Changing an antibody against a streptococcal ThiS family protein

The target is a ThiS family protein from Streptococcus: MKFKYLSKEVDYTTDNLESGINYLIEIDSEFKDTFLDKNGKLKWNCIIAKNGSILDFKRDNLAVVDIQPTDELFLMLQLSGG

The starting antibody Fv, numbered sequentially along each chain, is: VH: QVQLQESGPGLVKPSETLSLTCTVSGGSISSEYILWGWIRQPPGKGLEWIGSILASGVLFYNPSLKSRVTISVDTSKNQFSLKMNSMTAADTAVYYCARDLGDGDDELKGEIVHAIEYWGQGTLVTVSS VL: QSALTQPPSVSGAPGQRVAISCTGSSADDDYGDDVHWYQQLPRTAPKLLIYGNDKRPSGVPDRFSGSQSGTSASLVITGLQPEDEADYFCQSWDRSIYGIVFGTGTKVTVL

A model of the two together, with the target as the first chain:
């Protein structure tokens, strides 16, 4: 699986979004500081695109999201006002 | 300095496909964090967002239109496009291309914005036999 | 589909104050989406008037102001002038659809 965020690319073999996010938290403090809230959850304004299509997910339940090891995930933050 | 210009046919027959292109000048479609959008306005009515695209090809669609709409980007031509199939009289509207308020530096923060700063002049598309 | 409700019209005499409300259910999802406002003069493209609830782009007079409280936003025009006669649209983001939503539009008439 390829993770894209903050103009970075990270490869990690997984079929589980929670495992992938936990890996990014472990290896990249900038990812953690940018995308996680004070409770260690993905920020409420985090958007993930799977292979160019918006992935619908609940940030309280990342383990059940339908992803494959060959997917490309693009992570971004939505701002309200610019 | 950014300028947007819509191009395409002003008349479409019922059941046919609308094809519009927006040409961008004074800036480039290169940032992965700038939304490029299509918005329409039926005569005398309100604004309806159709969809938006990032330079990476990531797509955002109005759910009510998603089944009929294709938006694409060609970064080499500095253009993005709208195709809408199965056109009806209800689709008669002015079609605008648009760019959000972002300045391209938001990639260091991983941020996208949704306020629209740049609008094309609009092109009237009439659906009539 | 539009999820933001605006009054269809408001009117005022020159020099008066008018207010336009913008209400929507999408703002109640606890992420505090900002509201933006557009002015559309007759036969022209919309123009960004207010962004981020209360910020004015360069060139927008300070008689235009915006605010947001709870699920409601407001655009206020003070010192109403004949050139303010236009349609006004609010706009926000709906996280449930990952998309832009516009308000229903308000025609401002200067008497």
């Amino acid at each position: 699986m390829k993770f894209k965020y903050l103009s970075k690319e990270v490869d990690y073999t997984t079929d589980n979004l929670e495992s992938g996010i936990n890996y990014l938290i472990e290896i990249d403090s900038e990812f953690k500081d940018t995308f996680l809230d004070k409770n260690g959850k993905l920020k409420w304004n985090c958007i993930i695109a799977k292979n160019g299509s918006i992935l619908d997910f609940k940030r309280d339940n990342l383990a059940v999201v339908d992803i494959q090891p060959t997917d490309e995930l693009f992570l971004m933050l939505q701002l309200s006002g610019g | 300095q950014v300028q947007l210009q819509e191009s395409g046919p002003g008349l479409v027959k019922p059941s046919e496909t609308l094809s519009l292109t927006c040409t961008v000048s004074g800036g480039s479609i290169s940032s992965e964090y700038i939304l490029w959008g299509w918005i329409r306005q039926p005569p005398g009515k309100g604004l309806e967002w159709i969809g938006s695209i990032l330079a990476s090809g990531v797509l955002f669609y109005n759910p009510s239109l998603k089944s009929r709409v294709t938006i694409s980007v060609d970064t080499s031509k500095n253009q993005f496009s709208l195709k809408m199939n199965s056109m009806t009289a209800a689709d008669t509207a002015v079609y605008y291309c648009a760019r959000d308020l972002g300045d391209g530096d938001d990639e260091l923060k991983g941020e996208i914005v949704h306020a629209i700063e740049y609008w094309g002049q609009g092109t009237l598309v009439t659906v009539s036999s | 589909q539009s999820a933001l409700t605006q009054p269809p019209s408001v009117s005022g005499a020159p020099g008066q104050r008018v207010a336009i409300s913008c209400t929507g259910s999408s703002a109640d999802d606890d992420y505090g989406d900002d509201v933006h406002w557009y002015q559309q003069l007759p036969r022209t493209a919309p123009k960004l008037l207010i962004y981020g609830n209360d910020k004015r782009p360069s060139g927008v007079p300070d008689r235009f102001s915006g605010s947001q409280s709870g699920t409601s936003a407001s655009l206020v025009i003070t010192g109403l002038q004949p050139e303010d006669e236009a349609d006004y649209f609010c706009q926000s983001w709906d996280r449930s659809i990952y998309g832009i939503v516009f308000g229903t539009g308000t025609k401002v008439t200067v008497l």

All structures and binding outcomes here are computed predictions, and none has been measured.

Round 1. Heavy Glu111 rests on target Leu79, and light Asp34 hydrogen-bonds to target Ser80 and Gly81. Would heavy p.Glu111Met / light p.Asp34Leu hurt binding?

Prediction: No, it should help greatly, making this the running best. Heavy Met111 adds target Leu77, and light Leu34 trades hydrogen bonds for contact with Leu79. These exposed leucines probably prefer hydrocarbon neighbours to acids.

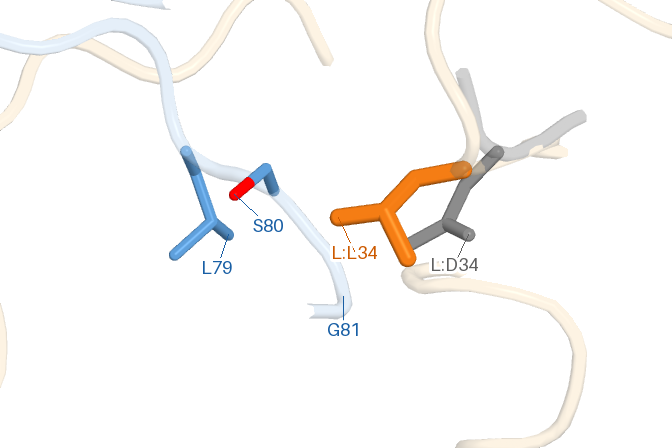
Light p.Asp34Leu beside target Leu79, Ser80 and Gly81, with the old side chain gray, the new orange and the target blue. Dashes in these pictures mark polar contacts in a single prediction; the discussion ignores those that don't recur across predictions.

Round 2. Heavy Gly110 bonds to target Leu77's backbone, heavy His114 bonds to Gln78, and light Tyr31 has no steady partner. Is heavy p.Gly110His / heavy p.His114Asn / light p.Tyr31Glu the better binder?

Prediction: Yes, and it becomes the running best. Heavy His110 meets target Leu6 and hydrogen-bonds to Ser7, while the other two make only glancing contacts. Histidine's reach may explain the gain, though it is not tested alone.

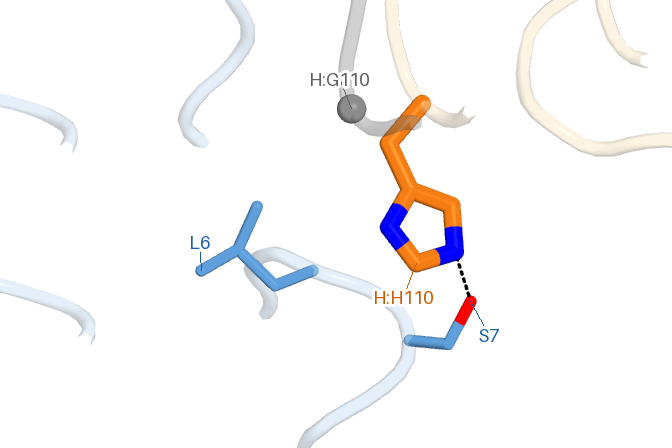
Heavy p.Gly110His beside target Leu6 and Ser7.

Round 3. Heavy Leu59 pairs backbones with target Gly52, and heavy Gly102 has no steady contact. Does heavy p.Leu59Thr / heavy p.Gly102Asp destabilize the association?

Prediction: No, stability is about the same, so the running best stays. Heavy Thr59 keeps the bond, which needs no particular side chain, and heavy Asp102 finds no partner.

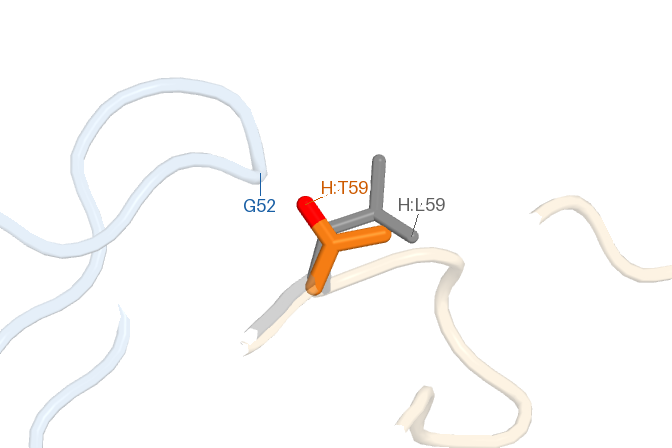
Heavy p.Leu59Thr beside target Gly52.

Round 4. Heavy Tyr33 touches target Leu6, Ser7 and Phe74; heavy Leu59, Gly52; heavy Leu108, Leu79; and heavy Ile112, Met76, Leu77 and Leu79. Would ordering heavy p.Tyr33Gly / p.Leu59Val / p.Leu108Lys / p.Ile112Val give me a better binder?

Prediction: No, a far worse one. The pose shifts, and heavy Gly33 and Lys108 lose touch, although both valines keep their backbone bonds. Lost nonpolar packing is a likely cause.

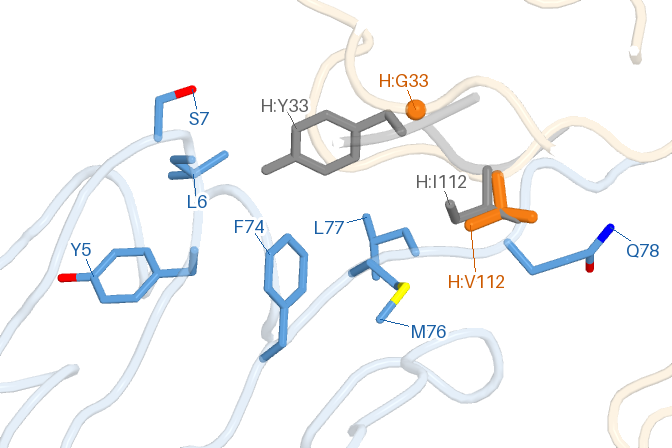
Heavy p.Ile112Val and p.Tyr33Gly near target Leu6, Phe74 and Met76.

Round 5. Heavy Glu32 forms a salt bridge with target Lys4, heavy Glu107 and Val113 lie by Leu79, and light Asp33 grazes Trp44. Does heavy p.Glu32His / heavy p.Glu107Ile / heavy p.Val113Leu / light p.Asp33Gly lose affinity?

Prediction: Yes, a great deal. Heavy Leu113 still meets target Leu79, but the salt bridge disappears, as do heavy Tyr33's hydrogen bonds. Disturbing these neighbouring anchors may be the cost.

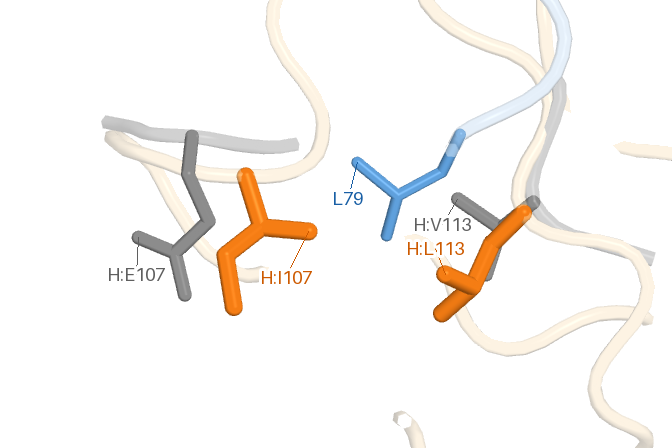
Heavy p.Val113Leu and p.Glu107Ile near target Leu79.

Round 6. Heavy Val58 touches target Ala49 and Gly52, heavy Leu108 touches Leu79, and heavy Phe60 and light Tyr98 cover Ile47 and Ile54. Would heavy p.Val58Ile / heavy p.Phe60Met / heavy p.Leu108Glu / light p.Tyr98Pro hurt binding?

Prediction: Yes, badly. Heavy Ile58 reaches target Phe74, but heavy Glu108 leaves Leu79 and both ring replacements lose Ile47. Broad aromatic faces seem suited to spanning the two isoleucines.

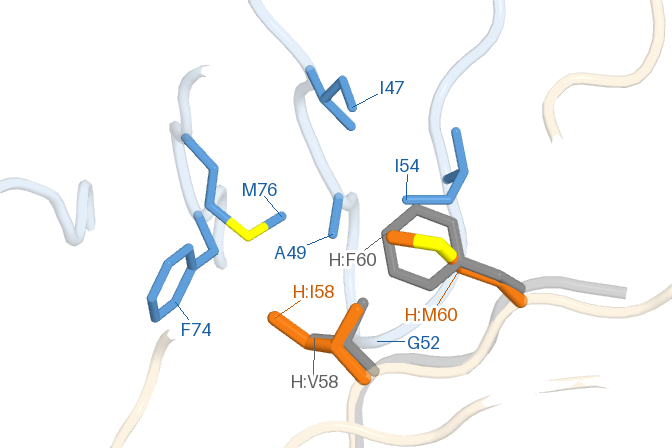
Heavy p.Val58Ile and p.Phe60Met beside target Ile47, Ala49, Ile54 and Phe74.

Round 7. Heavy Leu108 leans on target Leu79, and light Gly32 pairs backbones with Gly81. Is heavy p.Leu108Tyr / light p.Gly32Asn the better binder?

Prediction: No, it is comparable and is not kept. Both contacts survive, suggesting that a ring covers target Leu79 about as well as leucine.

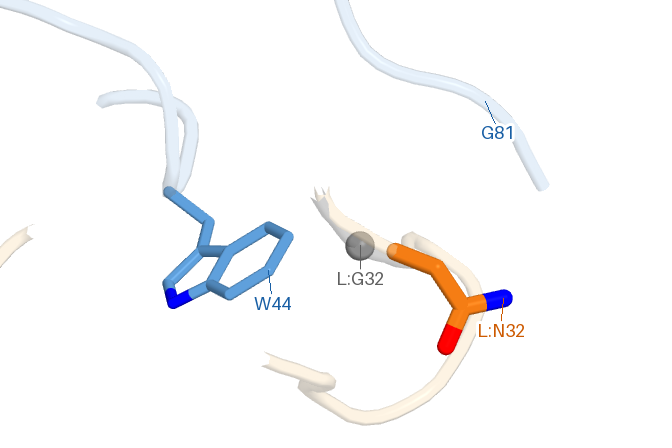
Light p.Gly32Asn near target Trp44 and Gly81.

Round 8. Heavy Ile112 lies against target Met76 and Leu77, light Leu34 against Leu79 and Ser80, and light Trp93 against Ile47 and Gln78. Does heavy p.Ile112Gly / light p.Leu34Asp / light p.Trp93Tyr destabilize the association?

Prediction: Yes, greatly. Heavy Gly112 loses its packing and backbone pairing, bonding to target Gln78 instead. Light Asp34 retreats to Gly81, and light Tyr93 misses Ile47. Together they probably uncover too much hydrophobic surface.

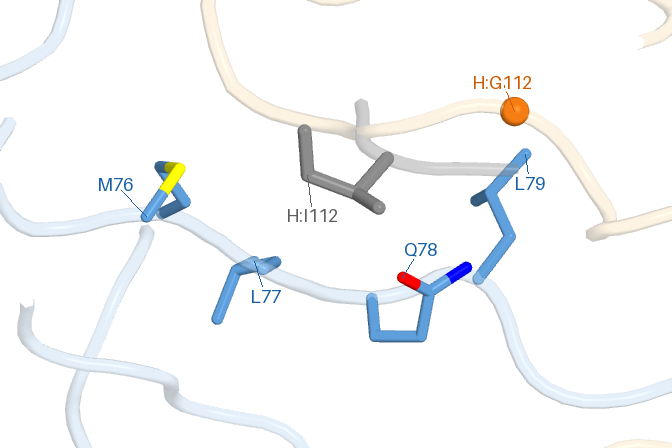
Heavy p.Ile112Gly beside target Met76 through Leu79.

Round 9. Heavy Glu32 pairs with target Lys4, heavy Ser56 grazes Phe74, heavy Phe60 covers Ile47 and Ile54, and heavy Met111 covers Leu77 and Leu79. Would ordering heavy p.Glu32Gln / p.Ser56Asn / p.Phe60His / p.Met111Tyr give me a better binder?

Prediction: No, a much worse one. Heavy Tyr111 keeps both leucines, but heavy His60 loses target Ile47, and the salt bridge and bonds to Leu6 and Ser7 vanish. Those losses plausibly add up.

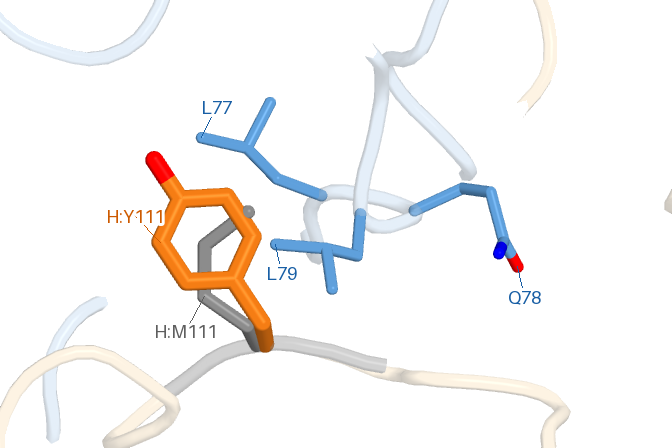
Heavy p.Met111Tyr beside target Leu77, Gln78 and Leu79.

Round 10. Heavy Leu108 contacts target Leu79; heavy Ile112, Met76, Leu77 and Leu79; and light Tyr98, Ile47 and Ile54. Does heavy p.Leu108Phe / heavy p.Ile112Gly / light p.Tyr98Ser lose affinity?

Prediction: Yes. Heavy Phe108 holds target Leu79, but heavy Gly112 keeps only backbone bonds and light Ser98 loses Ile47. Backbone pairing apparently cannot replace side-chain packing.

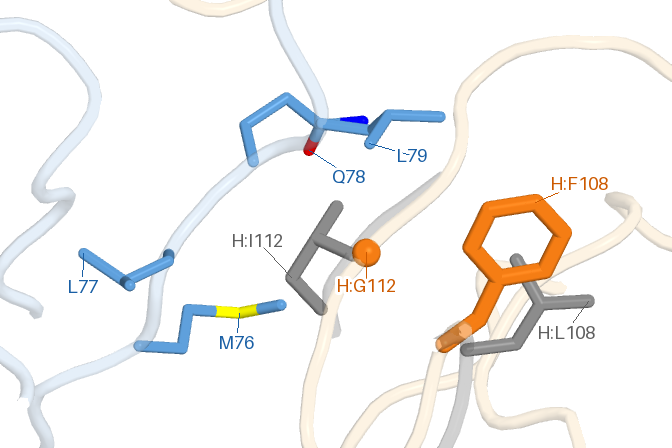
Heavy p.Ile112Gly and p.Leu108Phe beside target Met76 through Leu79.

Round 11. Heavy Glu32 meets target Lys4 and Phe74; heavy Ile112, Met76 and Leu77; light Gly32, Gly81; and light Tyr98, Ile47 and Ile54. Would heavy p.Glu32Ile / heavy p.Ile112Met / light p.Gly32Val / light p.Tyr98Leu hurt binding?

Prediction: Yes, severely. Heavy Met112 reaches target Ile47 as light Leu98 loses it, while the salt bridge and backbone bonds to Gly52 and Gly81 go. Hydrophobic replacements seem unable to offset these polar losses.

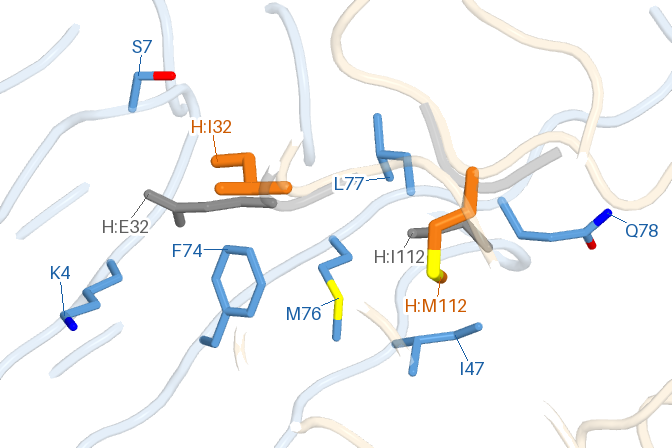
Heavy p.Ile112Met and p.Glu32Ile near target Lys4, Ile47, Phe74 and Met76.

Round 12. Heavy Tyr33 packs against target Phe74; heavy Met111, Leu77 and Leu79; heavy Ile112, Met76 and Leu77; and light Trp93, Ile47 and Gln78. Is heavy p.Tyr33Trp / heavy p.Met111Trp / heavy p.Ile112His / light p.Trp93Leu the better binder?

Prediction: No, it is far worse. The complex cannot be modelled reliably, so contacts offer no explanation, though crowding by larger rings is possible.

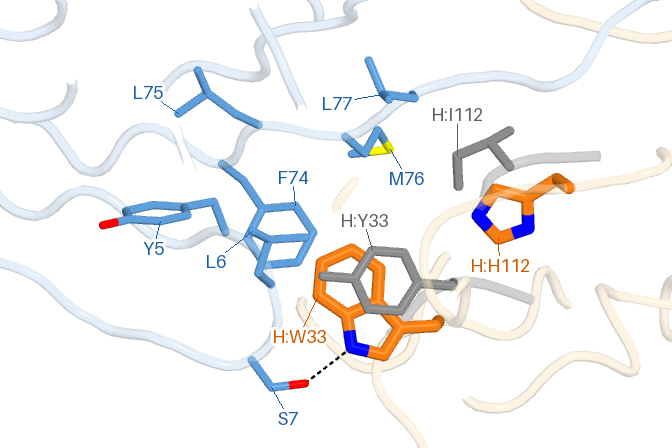
Heavy p.Tyr33Trp and p.Ile112His near target Leu6, Phe74 and Met76.

Round 13. Heavy Leu59 bonds to target Gly52, heavy His110 to Ser7, and light Leu34 touches Leu79 and Ser80. Does heavy p.Leu59Ile / heavy p.His110Arg / light p.Leu34Arg destabilize the association?

Prediction: No, stability is similar, and the running best stands. Heavy Arg110 swaps target Ser7 for a salt bridge with Glu30. Light Arg34 keeps its packing and bonds to Ser80 and Gly81, while heavy Ile59 loses its bond. Gains and losses may cancel.

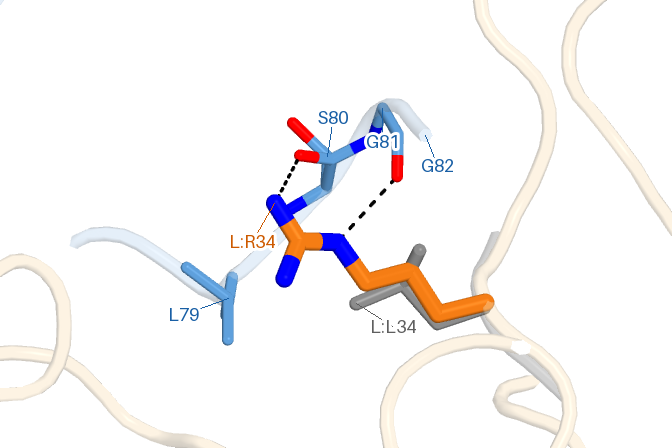
Light p.Leu34Arg beside target Leu79 through Gly82.

Round 14. Heavy Leu59 bonds to target Gly52, heavy Leu108 and Val113 touch Leu79, and light Ile100 has no steady contact. Would ordering heavy p.Leu59Thr / heavy p.Leu108Tyr / heavy p.Val113Asn / light p.Ile100Glu give me a better binder?

Prediction: Yes, and it becomes the running best. The changed positions keep the same contacts. Hydrogen bonds to target Ser7, Asp56 and Gln78 appear elsewhere, but they also appear in round 13 without benefit, so the gain is unexplained.

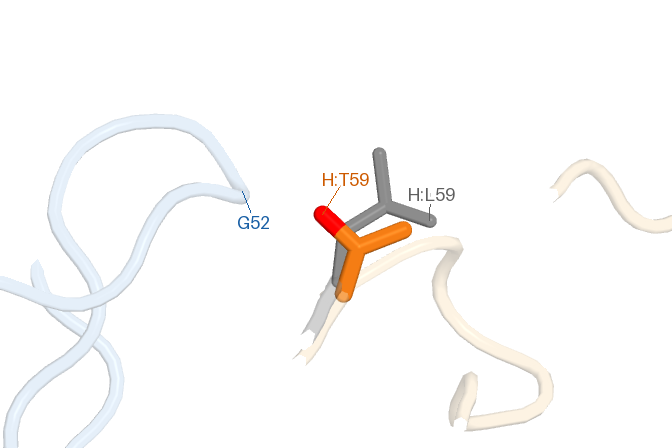
Heavy p.Leu59Thr beside target Gly52.

Round 15. Heavy Tyr33 bonds to target Leu6 and lies against Phe74, and heavy Asn113 touches Leu79. Does heavy p.Tyr33Gly / p.Asn113Thr lose affinity?

Prediction: Yes. Heavy Thr113 keeps its contact, but heavy Gly33 makes none, and heavy His110 releases target Ser7. The missing tyrosine is the likelier cause.

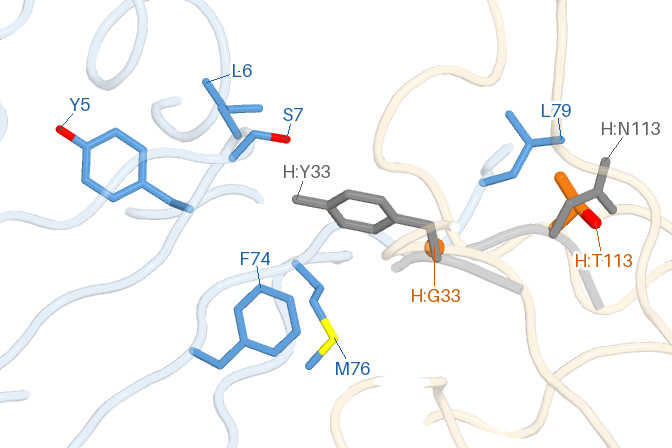
Heavy p.Tyr33Gly and p.Asn113Thr near target Leu6, Phe74 and Leu79.

Round 16. Heavy Tyr108 and Asn113 touch target Leu79, heavy Ile112 touches Met76, and light Glu31 touches Trp44. Would heavy p.Tyr108Phe / heavy p.Ile112Arg / heavy p.Asn113Phe / light p.Glu31Tyr hurt binding?

Prediction: Yes, greatly. No dependable binding arrangement emerges. A long, charged arginine beside nonpolar target Met76 is one suspect.

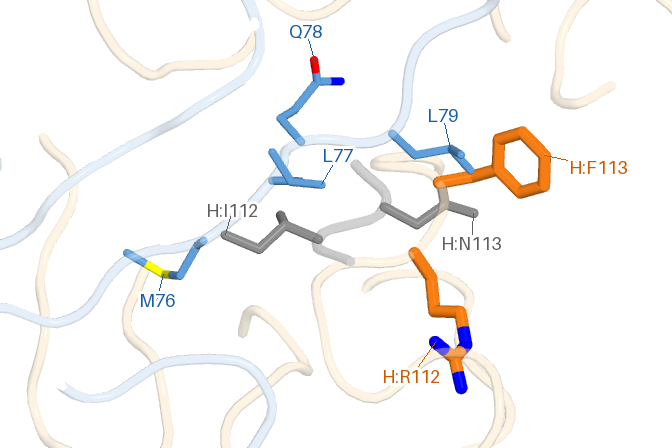
Heavy p.Ile112Arg and p.Asn113Phe, laid onto the earlier design's pose, beside target Met76 through Leu79.

Round 17. Heavy His110 meets target Leu6 and Ser7, and heavy Ile112 rests on Met76. Is heavy p.His110Gln / p.Ile112Phe the better binder?

Prediction: No, it is much worse. Heavy Gln110 only brushes its partners, while heavy Phe112 adds packing against target Ile47, Leu77 and Gln78. More contact need not mean better fit: the ring may be too bulky, or the histidine missed.

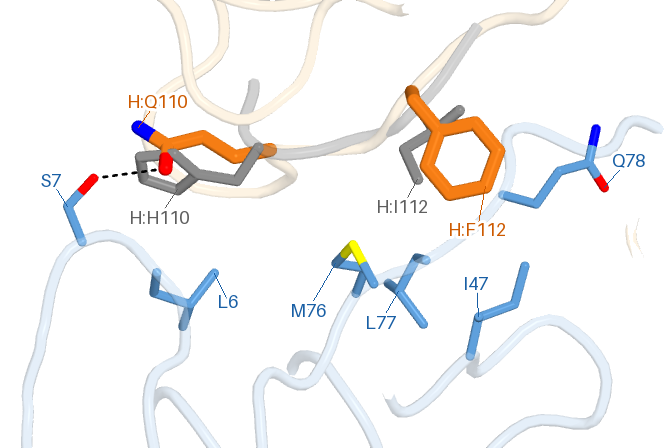
Heavy p.Ile112Phe and p.His110Gln near target Leu6, Ser7, Ile47 and Met76.

The overall best carries the changes from rounds 1, 2 and 14 and is predicted to bind far better than the start: VH: QVQLQESGPGLVKPSETLSLTCTVSGGSISSEYILWGWIRQPPGKGLEWIGSILASGVTFYNPSLKSRVTISVDTSKNQFSLKMNSMTAADTAVYYCARDLGDGDDEYKHMINNAIEYWGQGTLVTVSS VL: QSALTQPPSVSGAPGQRVAISCTGSSADDDEGDLVHWYQQLPRTAPKLLIYGNDKRPSGVPDRFSGSQSGTSASLVITGLQPEDEADYFCQSWDRSIYGEVFGTGTKVTVL

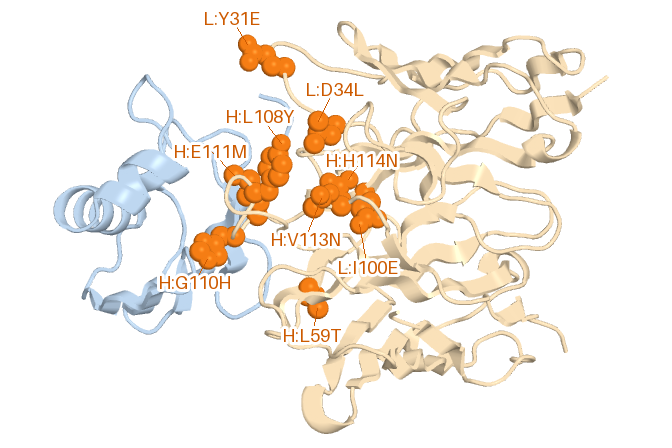
The final complex, with the target pale blue, the binder pale orange and changed side chains as orange spheres.

The predictions favor covering the target's Met76 to Leu79 stretch while pairing with its backbone. That means isoleucine at heavy 112, methionine at heavy 111, leucine or tyrosine at heavy 108, and a side chain that reaches Leu79, such as leucine, at light 34. They favor aromatics at heavy 60, light 93 and light 98 around target Ile47 and Ile54. Heavy Glu32, Tyr33 and His110 suit the target patch formed by Lys4, Leu6, Ser7 and Phe74. Heavy 59 and 113 are more forgiving.

Avoid shrinking those aromatics, removing the acid at heavy 32, placing acids at heavy 108 or light 34, or replacing heavy Ile112. Every variant that does so is predicted to bind worse than the running best, although the changes always come in groups, so individual effects remain inferences.